# Side-chain substitutions in a nanobody against a Microvirga DUF1496 protein

The target was a DUF1496 domain-containing protein from Microvirga.

Target sequence: MRSLVLLLALAATPAAAQAERVTLQSLHVLCSTPATANYLNELRSNRSAWTAQVKSETAQKRCTILPAATNVWVESRSGALTCVKGDDLPNCGWTVLDAAG

Starting nanobody, numbered sequentially along the chain: EVQLVESGGGLVQPGGSLTLSCAASGFTFSDAFMAWYRQAPGKKRELVAYIKSSGRTFYMKSVKGRFTISRDNAKNSVYLQMNSLRAEDTAVYYCAALTSDDLRLYWGQGTLVTVSS

The predicted pose of the binder on its target:
């Protein structure tokens, strides 16, 4: 029974490749984990702390920056966070998404 | 005061080439992401290419292989070499900077590129 469920889940393929293509309305910081993305979001009202943390996370390769107007697609969601992927990114990155269709 | 001044726009035939330049001042240029955006009449502004402080580049799909973004940190300048130009490349091109000091996006005034058959 478990094998059959796994096969059905694979057959109901993720819609990430067909899914929601969006255009970023602002700069986004994409992080490898949702915890890091959430922490950056917690800092958003303190511009200096946010900037310092983003610089640290990008230097450590845990996050990357995408500028406004970048086209991406949604791969998955977890609460208020969204994992988005662009054309030249190997993996999706977690962020609080501010985008339009 | 951040300033970005584009130059090099003009009228060019399809298949032709053009180099855009952007002179920057008022921020630490070598630490900034530099980008080119474009906006055709009646359309949304779209990202064309960017170059990170590390030298890594990104290109939108429709220009990849035809356009090259580059930077010269000694001259505080970013360039867009546009080859094999098409009518669809007609737009106002904007230089943009994402500064490391405040991670804000600043814009130039734009330069018009017209590709006319």
């Amino acid at each position: 029974m478990r094998s059959l469920v796994l096969l059905l889940a694979l057959a109901a393929t993720p819609a990430a490749a067909q899914a929601e293509r969006v255009t970023l309305q602002s700069l986004h910081v994409l992080c490898s984990t949702p915890a890091t993305a959430n922490y950056l979001n917690e800092l958003r009202s303190n511009r200096s702390a946010w900037t310092a943390q983003v610089k640290s996370e990008t230097a450590q390769k845990r996050c990357t920056i995408l500028p406004a107007a970048t086209n991406v697609w949604v791969e998955s969601r977890s609460g208020a966070l969204t994992c988005v992927k662009g054309d030249d990114l190997p993996n999706c990155g977690w962020t609080v998404l501010d985008a339009a269709g | 005061e951040v300033q970005l001044v584009e130059s090099g726009g003009g009228l060019v035939q399809p298949g032709g080439s053009l180099t855009l330049s952007c002179a920057a001042s008022g921020f630490t240029f070598s630490d900034a992401f530099m980008a080119w955006y474009r906006q055709a009449p009646g359309k949304k502004r779209e990202l064309v290419a960017y170059i990170k402080s590390s030298g890594r580049t990104f290109y939108m799909k429709s220009v990849k292989g035809r356009f090259t973004i580059s930077r010269d940190n000694a001259k505080n300048s970013v360039y867009l070499q546009m080859n094999s130009l098409r009518a669809e490349d007609t737009a106002v091109y904007y230089c943009a900077a994402l500064t490391s000091d405040d991670l804000r996006l600043y814009w130039g005034q734009g330069t018009l590129v017209t590709v006319s058959s």

All structures and binding effects described here were predicted by computation, and none was measured in an experiment.

## Trial 1: Asp102 to Glu

Asp102, in the binder's CDR3, hydrogen-bonded through its backbone to target Arg47. Lengthening it to Glu was predicted to be harmless but no improvement, so the parent sequence, the best design so far, stayed the same. Glu kept both the bond and the negative charge, which probably explains the tolerance.

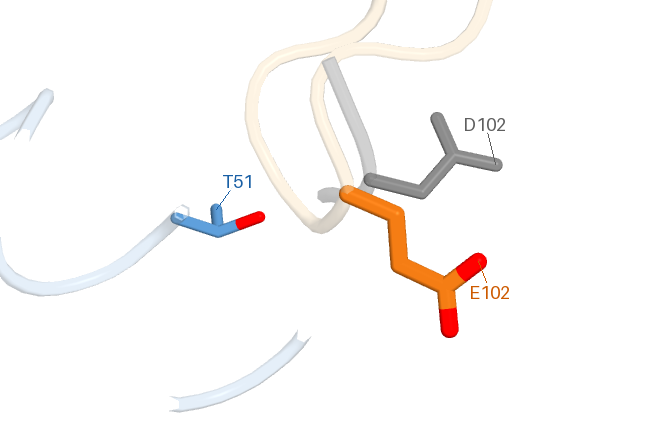
Asp102 to Glu, with the old side chain in gray, the new one in orange and target Thr51 in blue. Throughout, dashed lines are the polar contacts of just the one model drawn; the discussion ignores those that don't recur across predictions.

## Trial 2: Phe33 to Ile, Leu98 to Met and Asp102 to Arg

In the binder's CDR1, Phe33 grazed target Ile65, while in CDR3, Leu98 rested against target Leu27 and Asp102 bonded to target Arg47. The triple variant ranked lower and was dropped. It could not be placed reliably on the target, and the loss could not be assigned to any one substitution.

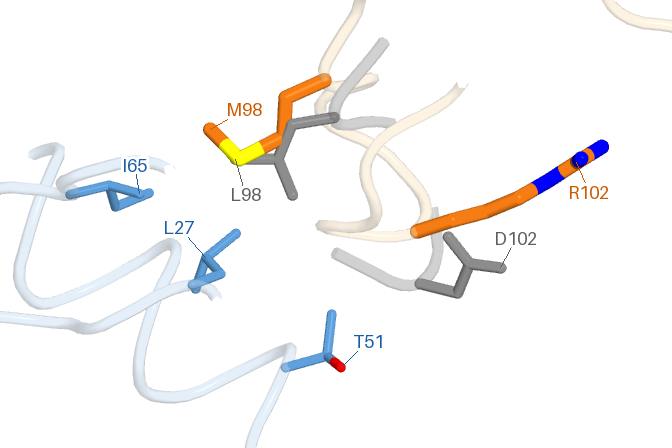
Leu98 to Met and Asp102 to Arg, with target Leu27, Thr51 and Ile65.

## Trial 3: Arg104 to Glu

Arg104 in CDR3 made only marginal contact with target Arg47. Reversing its charge left predicted binding about the same, and Arg was retained. Glu104 did form a salt bridge with Arg47, but the attraction may have been offset by the cost of drawing both charges out of water.

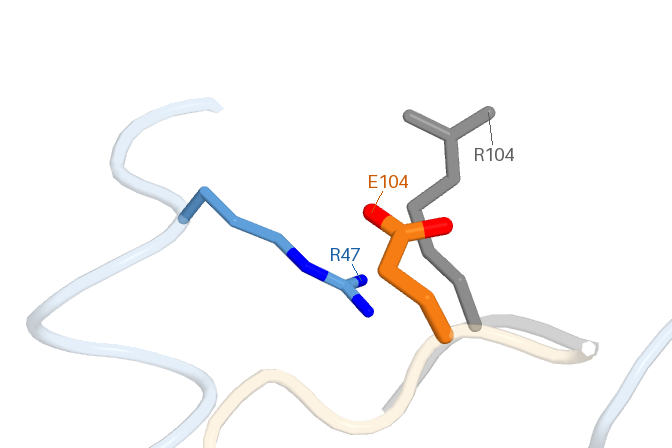
Arg104 to Glu, with target Arg47.

## Trial 4: Lys52 to Asn

Lys52 in CDR2 hydrogen-bonded to Thr64 on a target strand. The predicted effect of Asn was neutral, and the parent sequence stood. The shorter residue had no lasting contact, and the framework lost some packing on target Ala68 and Ala69. New contacts may have compensated: binder Leu47 met target Pro67, binder Phe58 met target Leu66, and the backbone of binder Tyr59 bonded to target Asp88.

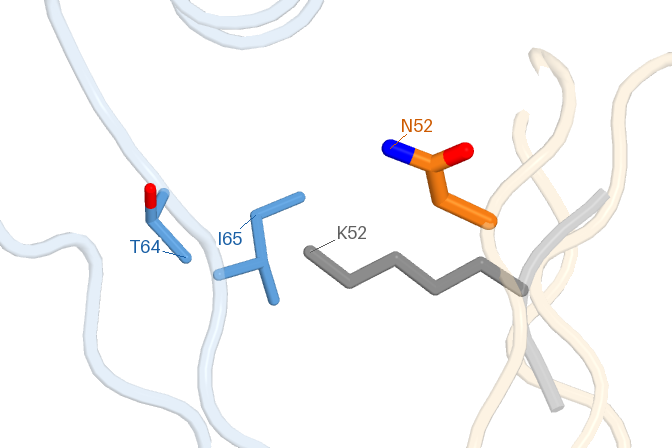
Lys52 to Asn, with target Thr64 and Ile65.

## Trial 5: Leu103 to Asp

Leu103 in CDR3 nestled against Trp50, Thr51 and Val54 on a target helix, while its backbone bonded to target Arg47. With Asp, predicted binding was far weaker, and the variant was discarded. No dependable bound structure emerged. A short, charged side chain was probably a poor match for this largely nonpolar patch.

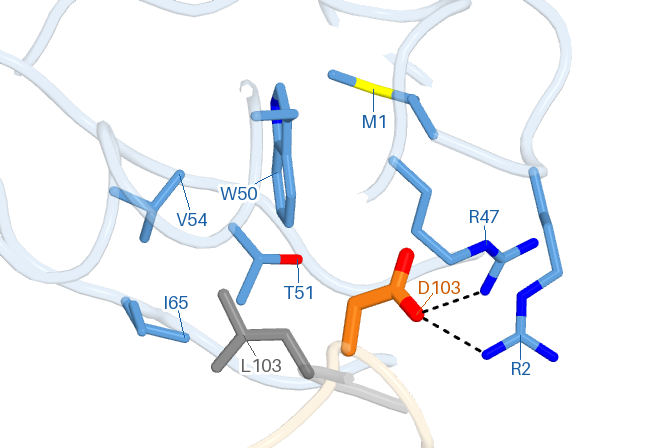
Leu103 to Asp, with target residues including Arg47, Trp50, Thr51 and Val54.

## Trial 6: Leu105 to Tyr

Leu105 in CDR3 only brushed Ala68 in a target loop. Tyr was predicted to be helpful and entered the parent sequence. It lay against target Leu27, Pro67 and Ala68 and hydrogen-bonded to the Ala68 backbone. These contacts may have helped in this setting, although the comparison could not separate the benefit of adding Tyr from that of removing Leu.

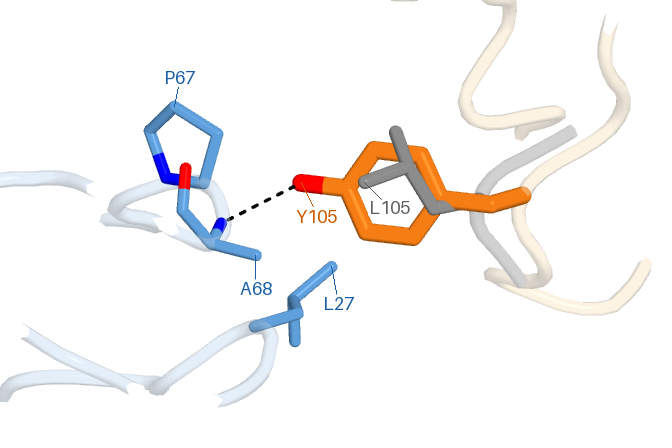
Leu105 to Tyr, with target Leu27, Pro67 and Ala68.

## Trial 7: Phe33 to Ile

In the new parent sequence, binder Phe33 leaned on target Pro67. Replacing it with Ile had a negative predicted effect, so Phe stayed. Ile33 contacted target Ile65 instead. Aromatic rings often pair well with proline, and with these neighbours the new contact apparently did not repay the lost one.

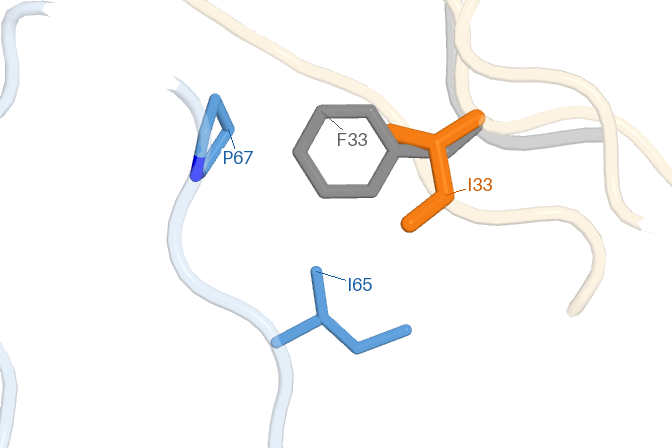
Phe33 to Ile, with target Ile65 and Pro67.

## Trial 8: Leu103 to Arg

Binder Leu103, still seated on target Trp50, Thr51 and Val54, was changed to Arg. The variant ranked far lower and was set aside. Its position on the target was uncertain, as with Asp. Since both charges fared badly, the likely problem was the loss of a hydrophobic side chain, whatever the sign of the replacement.

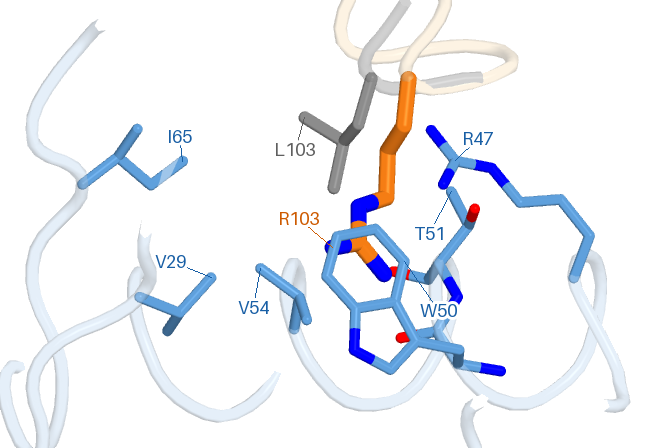
Leu103 to Arg, laid onto the earlier design's pose, with target residues including Trp50, Thr51 and Val54.

## Trial 9: Arg104 to Asp

Binder Arg104 now sat close to the like charge of target Arg47. Exchanging it for Asp was predicted to be harmful, and the substitution was not kept. Asp104 scarcely reached Arg47. It may have been too short for the salt bridge that Glu had made in the earlier parent sequence, and removing a repulsion was evidently not enough.

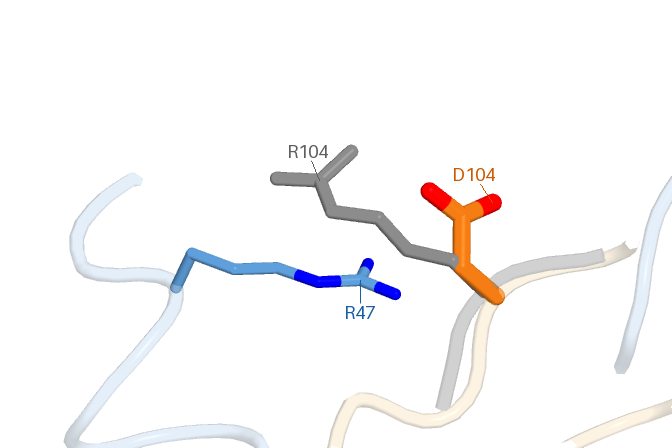
Arg104 to Asp, with target Arg47.

## Trial 10: Phe33 to Ile, Phe58 to His and Ser100 to Met

Binder Phe33 rested on target Pro67, Phe58 in CDR2 skimmed target Asp87 and Asp88, and the backbone of Ser100 in CDR3 bonded to target Lys55. Predicted binding was stronger with the three substitutions, and all were carried forward.

Met100 packed against target Lys55 and Ile65, Ile33 also met Ile65, and His58 lightly touched target Thr70 and Asp88. Binder Lys52 gained a hydrogen bond to the Ile65 backbone. A nonpolar cluster around Ile65 could explain why Ile33, unfavorable alone, was acceptable here, but no single substitution could be credited.

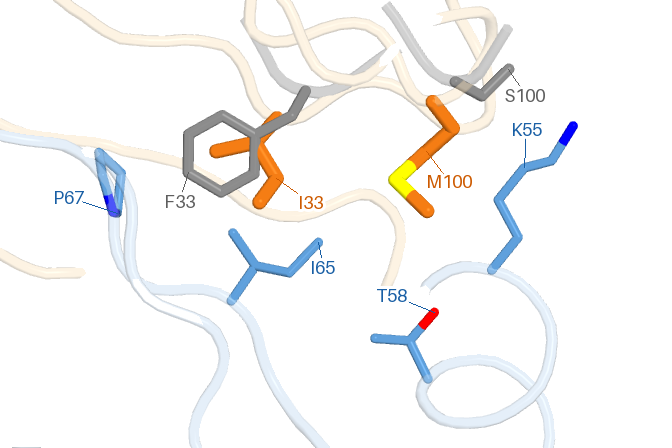
Ser100 to Met and Phe33 to Ile, with target Lys55, Thr58, Ile65 and Pro67.

## Trial 11: Lys52 to His

Binder Lys52 now hydrogen-bonded to target Thr64 and the Ile65 backbone. His ranked about level with it and was not adopted. His52 kept only the Ile65 bond, but binder Arg56 took over the bond to Thr64 and, along with binder Tyr50, contacted target Asp88. Neighbouring residues again seemed able to make up the difference.

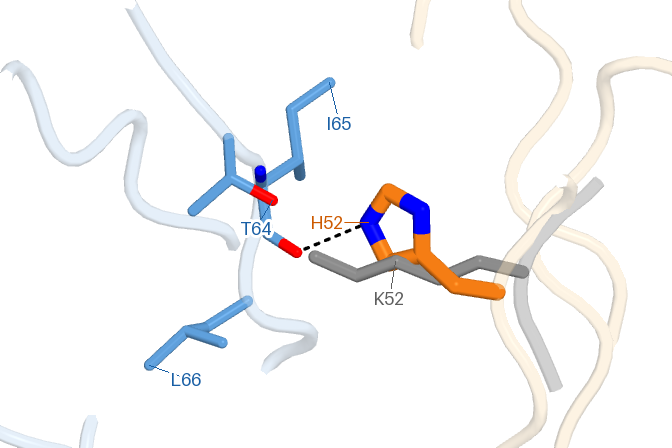
Lys52 to His, with target Thr64, Ile65 and Leu66.

## Trial 12: Tyr105 to Ser

Binder Tyr105 covered target Leu27, Pro67 and Ala68 and bonded to the Ala68 backbone. The predicted effect of shrinking it to Ser was positive, and this variant became the parent sequence. Ser105 made no persistent target contact, while binder Leu98 gained packing on target Ile65. The remodelled CDR3 may have settled better without the large ring, but the contacts did not fully explain the gain.

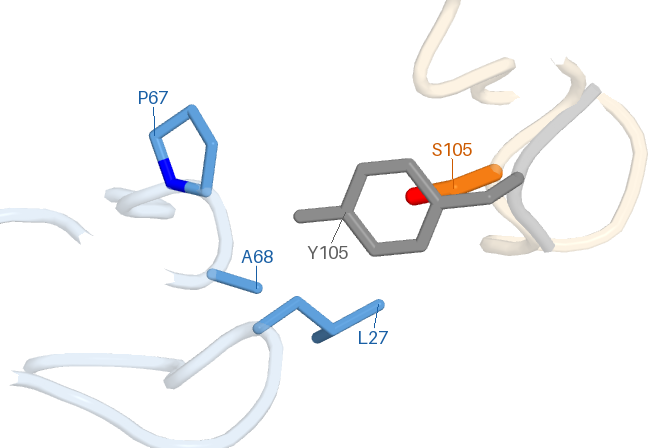
Tyr105 to Ser, with target Leu27, Pro67 and Ala68.

## Trial 13: Met100 to Gln

Binder Met100 lay across target Lys55 and Ile65, with its own backbone bonded to Lys55. Gln weakened predicted binding, so Met remained. Although similar in length, Gln100 made only glancing contact with either residue. Its polar amide probably suited Ile65 and the hydrocarbon stem of Lys55 less well.

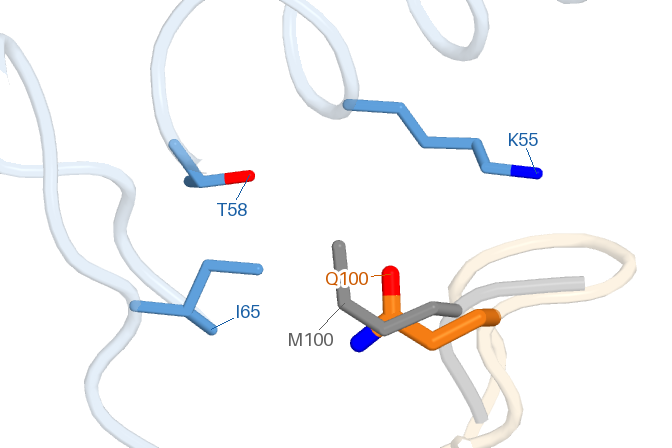
Met100 to Gln, with target Lys55, Thr58 and Ile65.

## Trial 14: Tyr50 to Gln

Tyr50 in CDR2 sat against target Pro67. Gln was predicted to be very harmful and was rejected. It still reached Pro67, but binder Lys52 lost its bond to the target Ile65 backbone, and binder Met100 lost its packing on target Lys55. The broad, rigid ring may have held the binder in an orientation that supported those contacts.

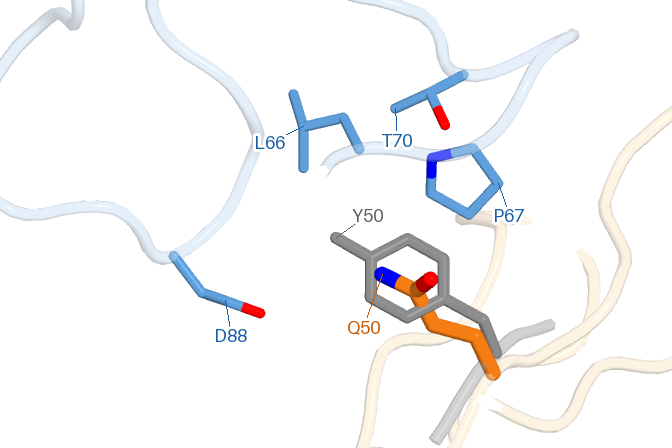
Tyr50 to Gln, with target Leu66, Pro67, Thr70 and Asp88.

## Trial 15: Leu103 to Asn

Binder Leu103, which spanned target Trp50, Thr51 and Val54, was replaced by the similarly sized Asn. Predicted binding was much weaker, and Leu stayed. Asn103 kept the backbone bond to target Arg47 but packed only against Trp50, and binder Met100 lost its bond to target Lys55. Even uncharged polarity thus appeared to suit this patch poorly.

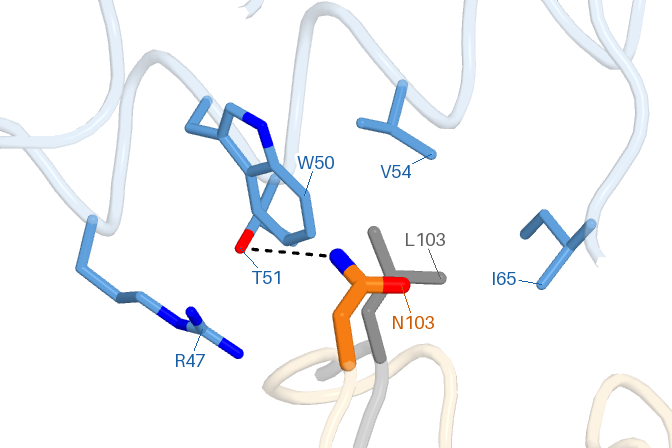
Leu103 to Asn, with target Arg47, Trp50, Thr51, Val54 and Ile65.

## Trial 16: Thr57 to His, Asp102 to Gln and Arg104 to Trp

Thr57 in CDR2 grazed target Asp88, while binder Asp102 bonded to target Arg47 and binder Arg104 lay against it. Together the substitutions had a strongly negative predicted effect, and none was kept.

His57 had no stable contact and Trp104 hardly met Arg47, though Gln102 preserved the backbone bond. Binder Leu98 lost its packing on target Ile65, and binder Met100 lost its bond and packing with target Lys55. This suggested a shift in CDR3, without showing which substitution caused it.

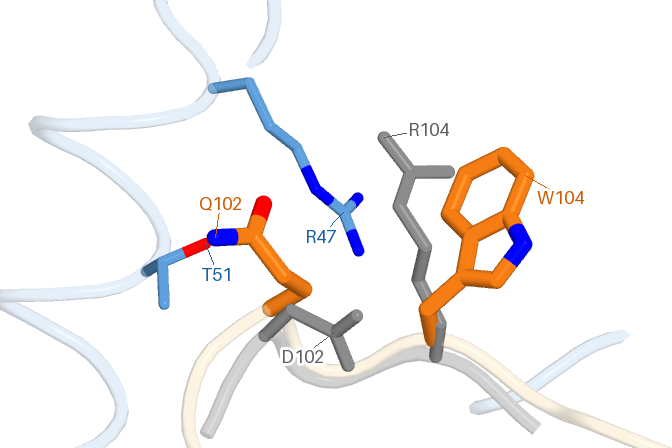
Asp102 to Gln and Arg104 to Trp, with target Arg47 and Thr51.

## Trial 17: Asp102 to Ile

Binder Asp102, linked by its backbone to target Arg47, was changed alone to Ile. This variant ranked far below the parent sequence and was dropped. The bond survived, but binder Leu98 and Met100 lost the same contacts as in the previous trial. Given that Glu had been tolerated, an acidic side chain may support the loop's shape or complement the positive target residues Arg47 and Lys55.

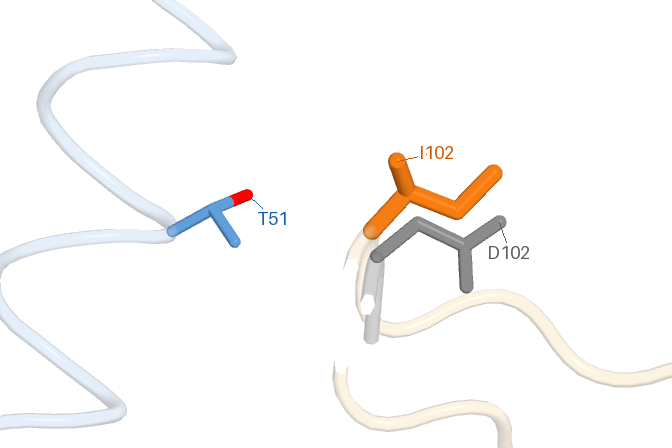
Asp102 to Ile, with target Thr51.

## Trial 18: Leu103 to Met

Binder Leu103, resting on target Trp50, Thr51 and Val54, was exchanged for Met. The substitution was predicted to be harmless, with no clear gain, so Leu was retained. Met103 preserved that packing and the backbone bond to target Arg47, and also reached target Ile65. Its tolerance, unlike that of Asp, Arg or Asn, pointed to a need for nonpolar bulk.

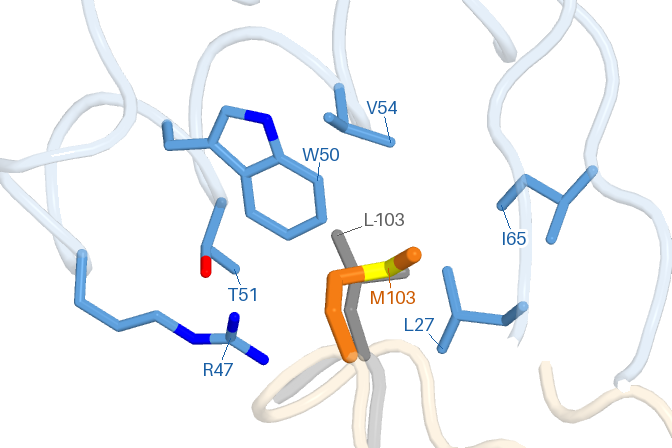
Leu103 to Met, with target residues including Trp50, Thr51, Val54 and Ile65.

## The best design and what the predictions favored

The best design came from trial 12 and ranked far higher than the start, with a confidently predicted interface. Its net substitutions were Phe33 to Ile, Phe58 to His, Ser100 to Met and Leu105 to Ser.

Final sequence: EVQLVESGGGLVQPGGSLTLSCAASGFTFSDAIMAWYRQAPGKKRELVAYIKSSGRTHYMKSVKGRFTISRDNAKNSVYLQMNSLRAEDTAVYYCAALTMDDLRSYWGQGTLVTVSS

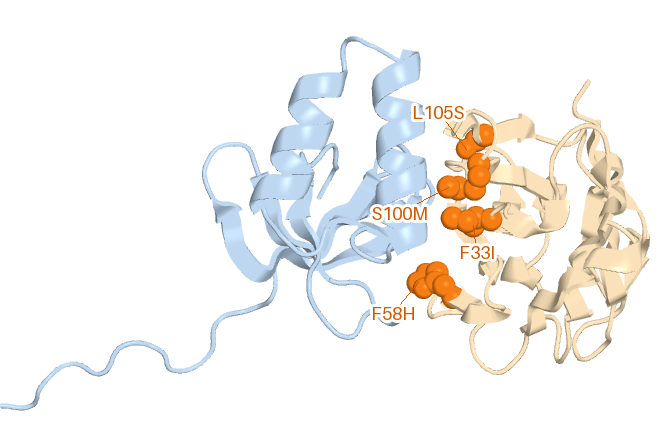
The final complex, with the target in pale blue, the binder in pale orange and side chains that differ from the start as orange spheres.

Along the target's helical surface, the predictions favored a CDR3 with Leu or Met at 103 against target Trp50, Thr51 and Val54, an acidic residue at 102, and Met at 100 bridging target Lys55 and Ile65. Binder Ile33 and Leu98 added nonpolar cover on Ile65, although Ile33 was favored only in combination.

At target Pro67, the aromatic Tyr was strongly preferred to Gln at binder position 50. Framework Tyr37 and Leu47 held the adjoining target stretch from Ala68 to Thr70, and binder Arg56 and His58 hydrogen-bonded to target Asp88 in the final model, but none of these was tested alone. Binder position 52 accepted other polar residues, and 105 ultimately did best with a small Ser that made no lasting contact.

The predictions argued against charged or polar residues at binder position 103, Gln at 50 or 100, Ile at 102 and Asp at 104. They also showed that an added contact, even a salt bridge, need not raise a design's rank, and that a substitution could keep its own contact while disturbing those of its neighbours.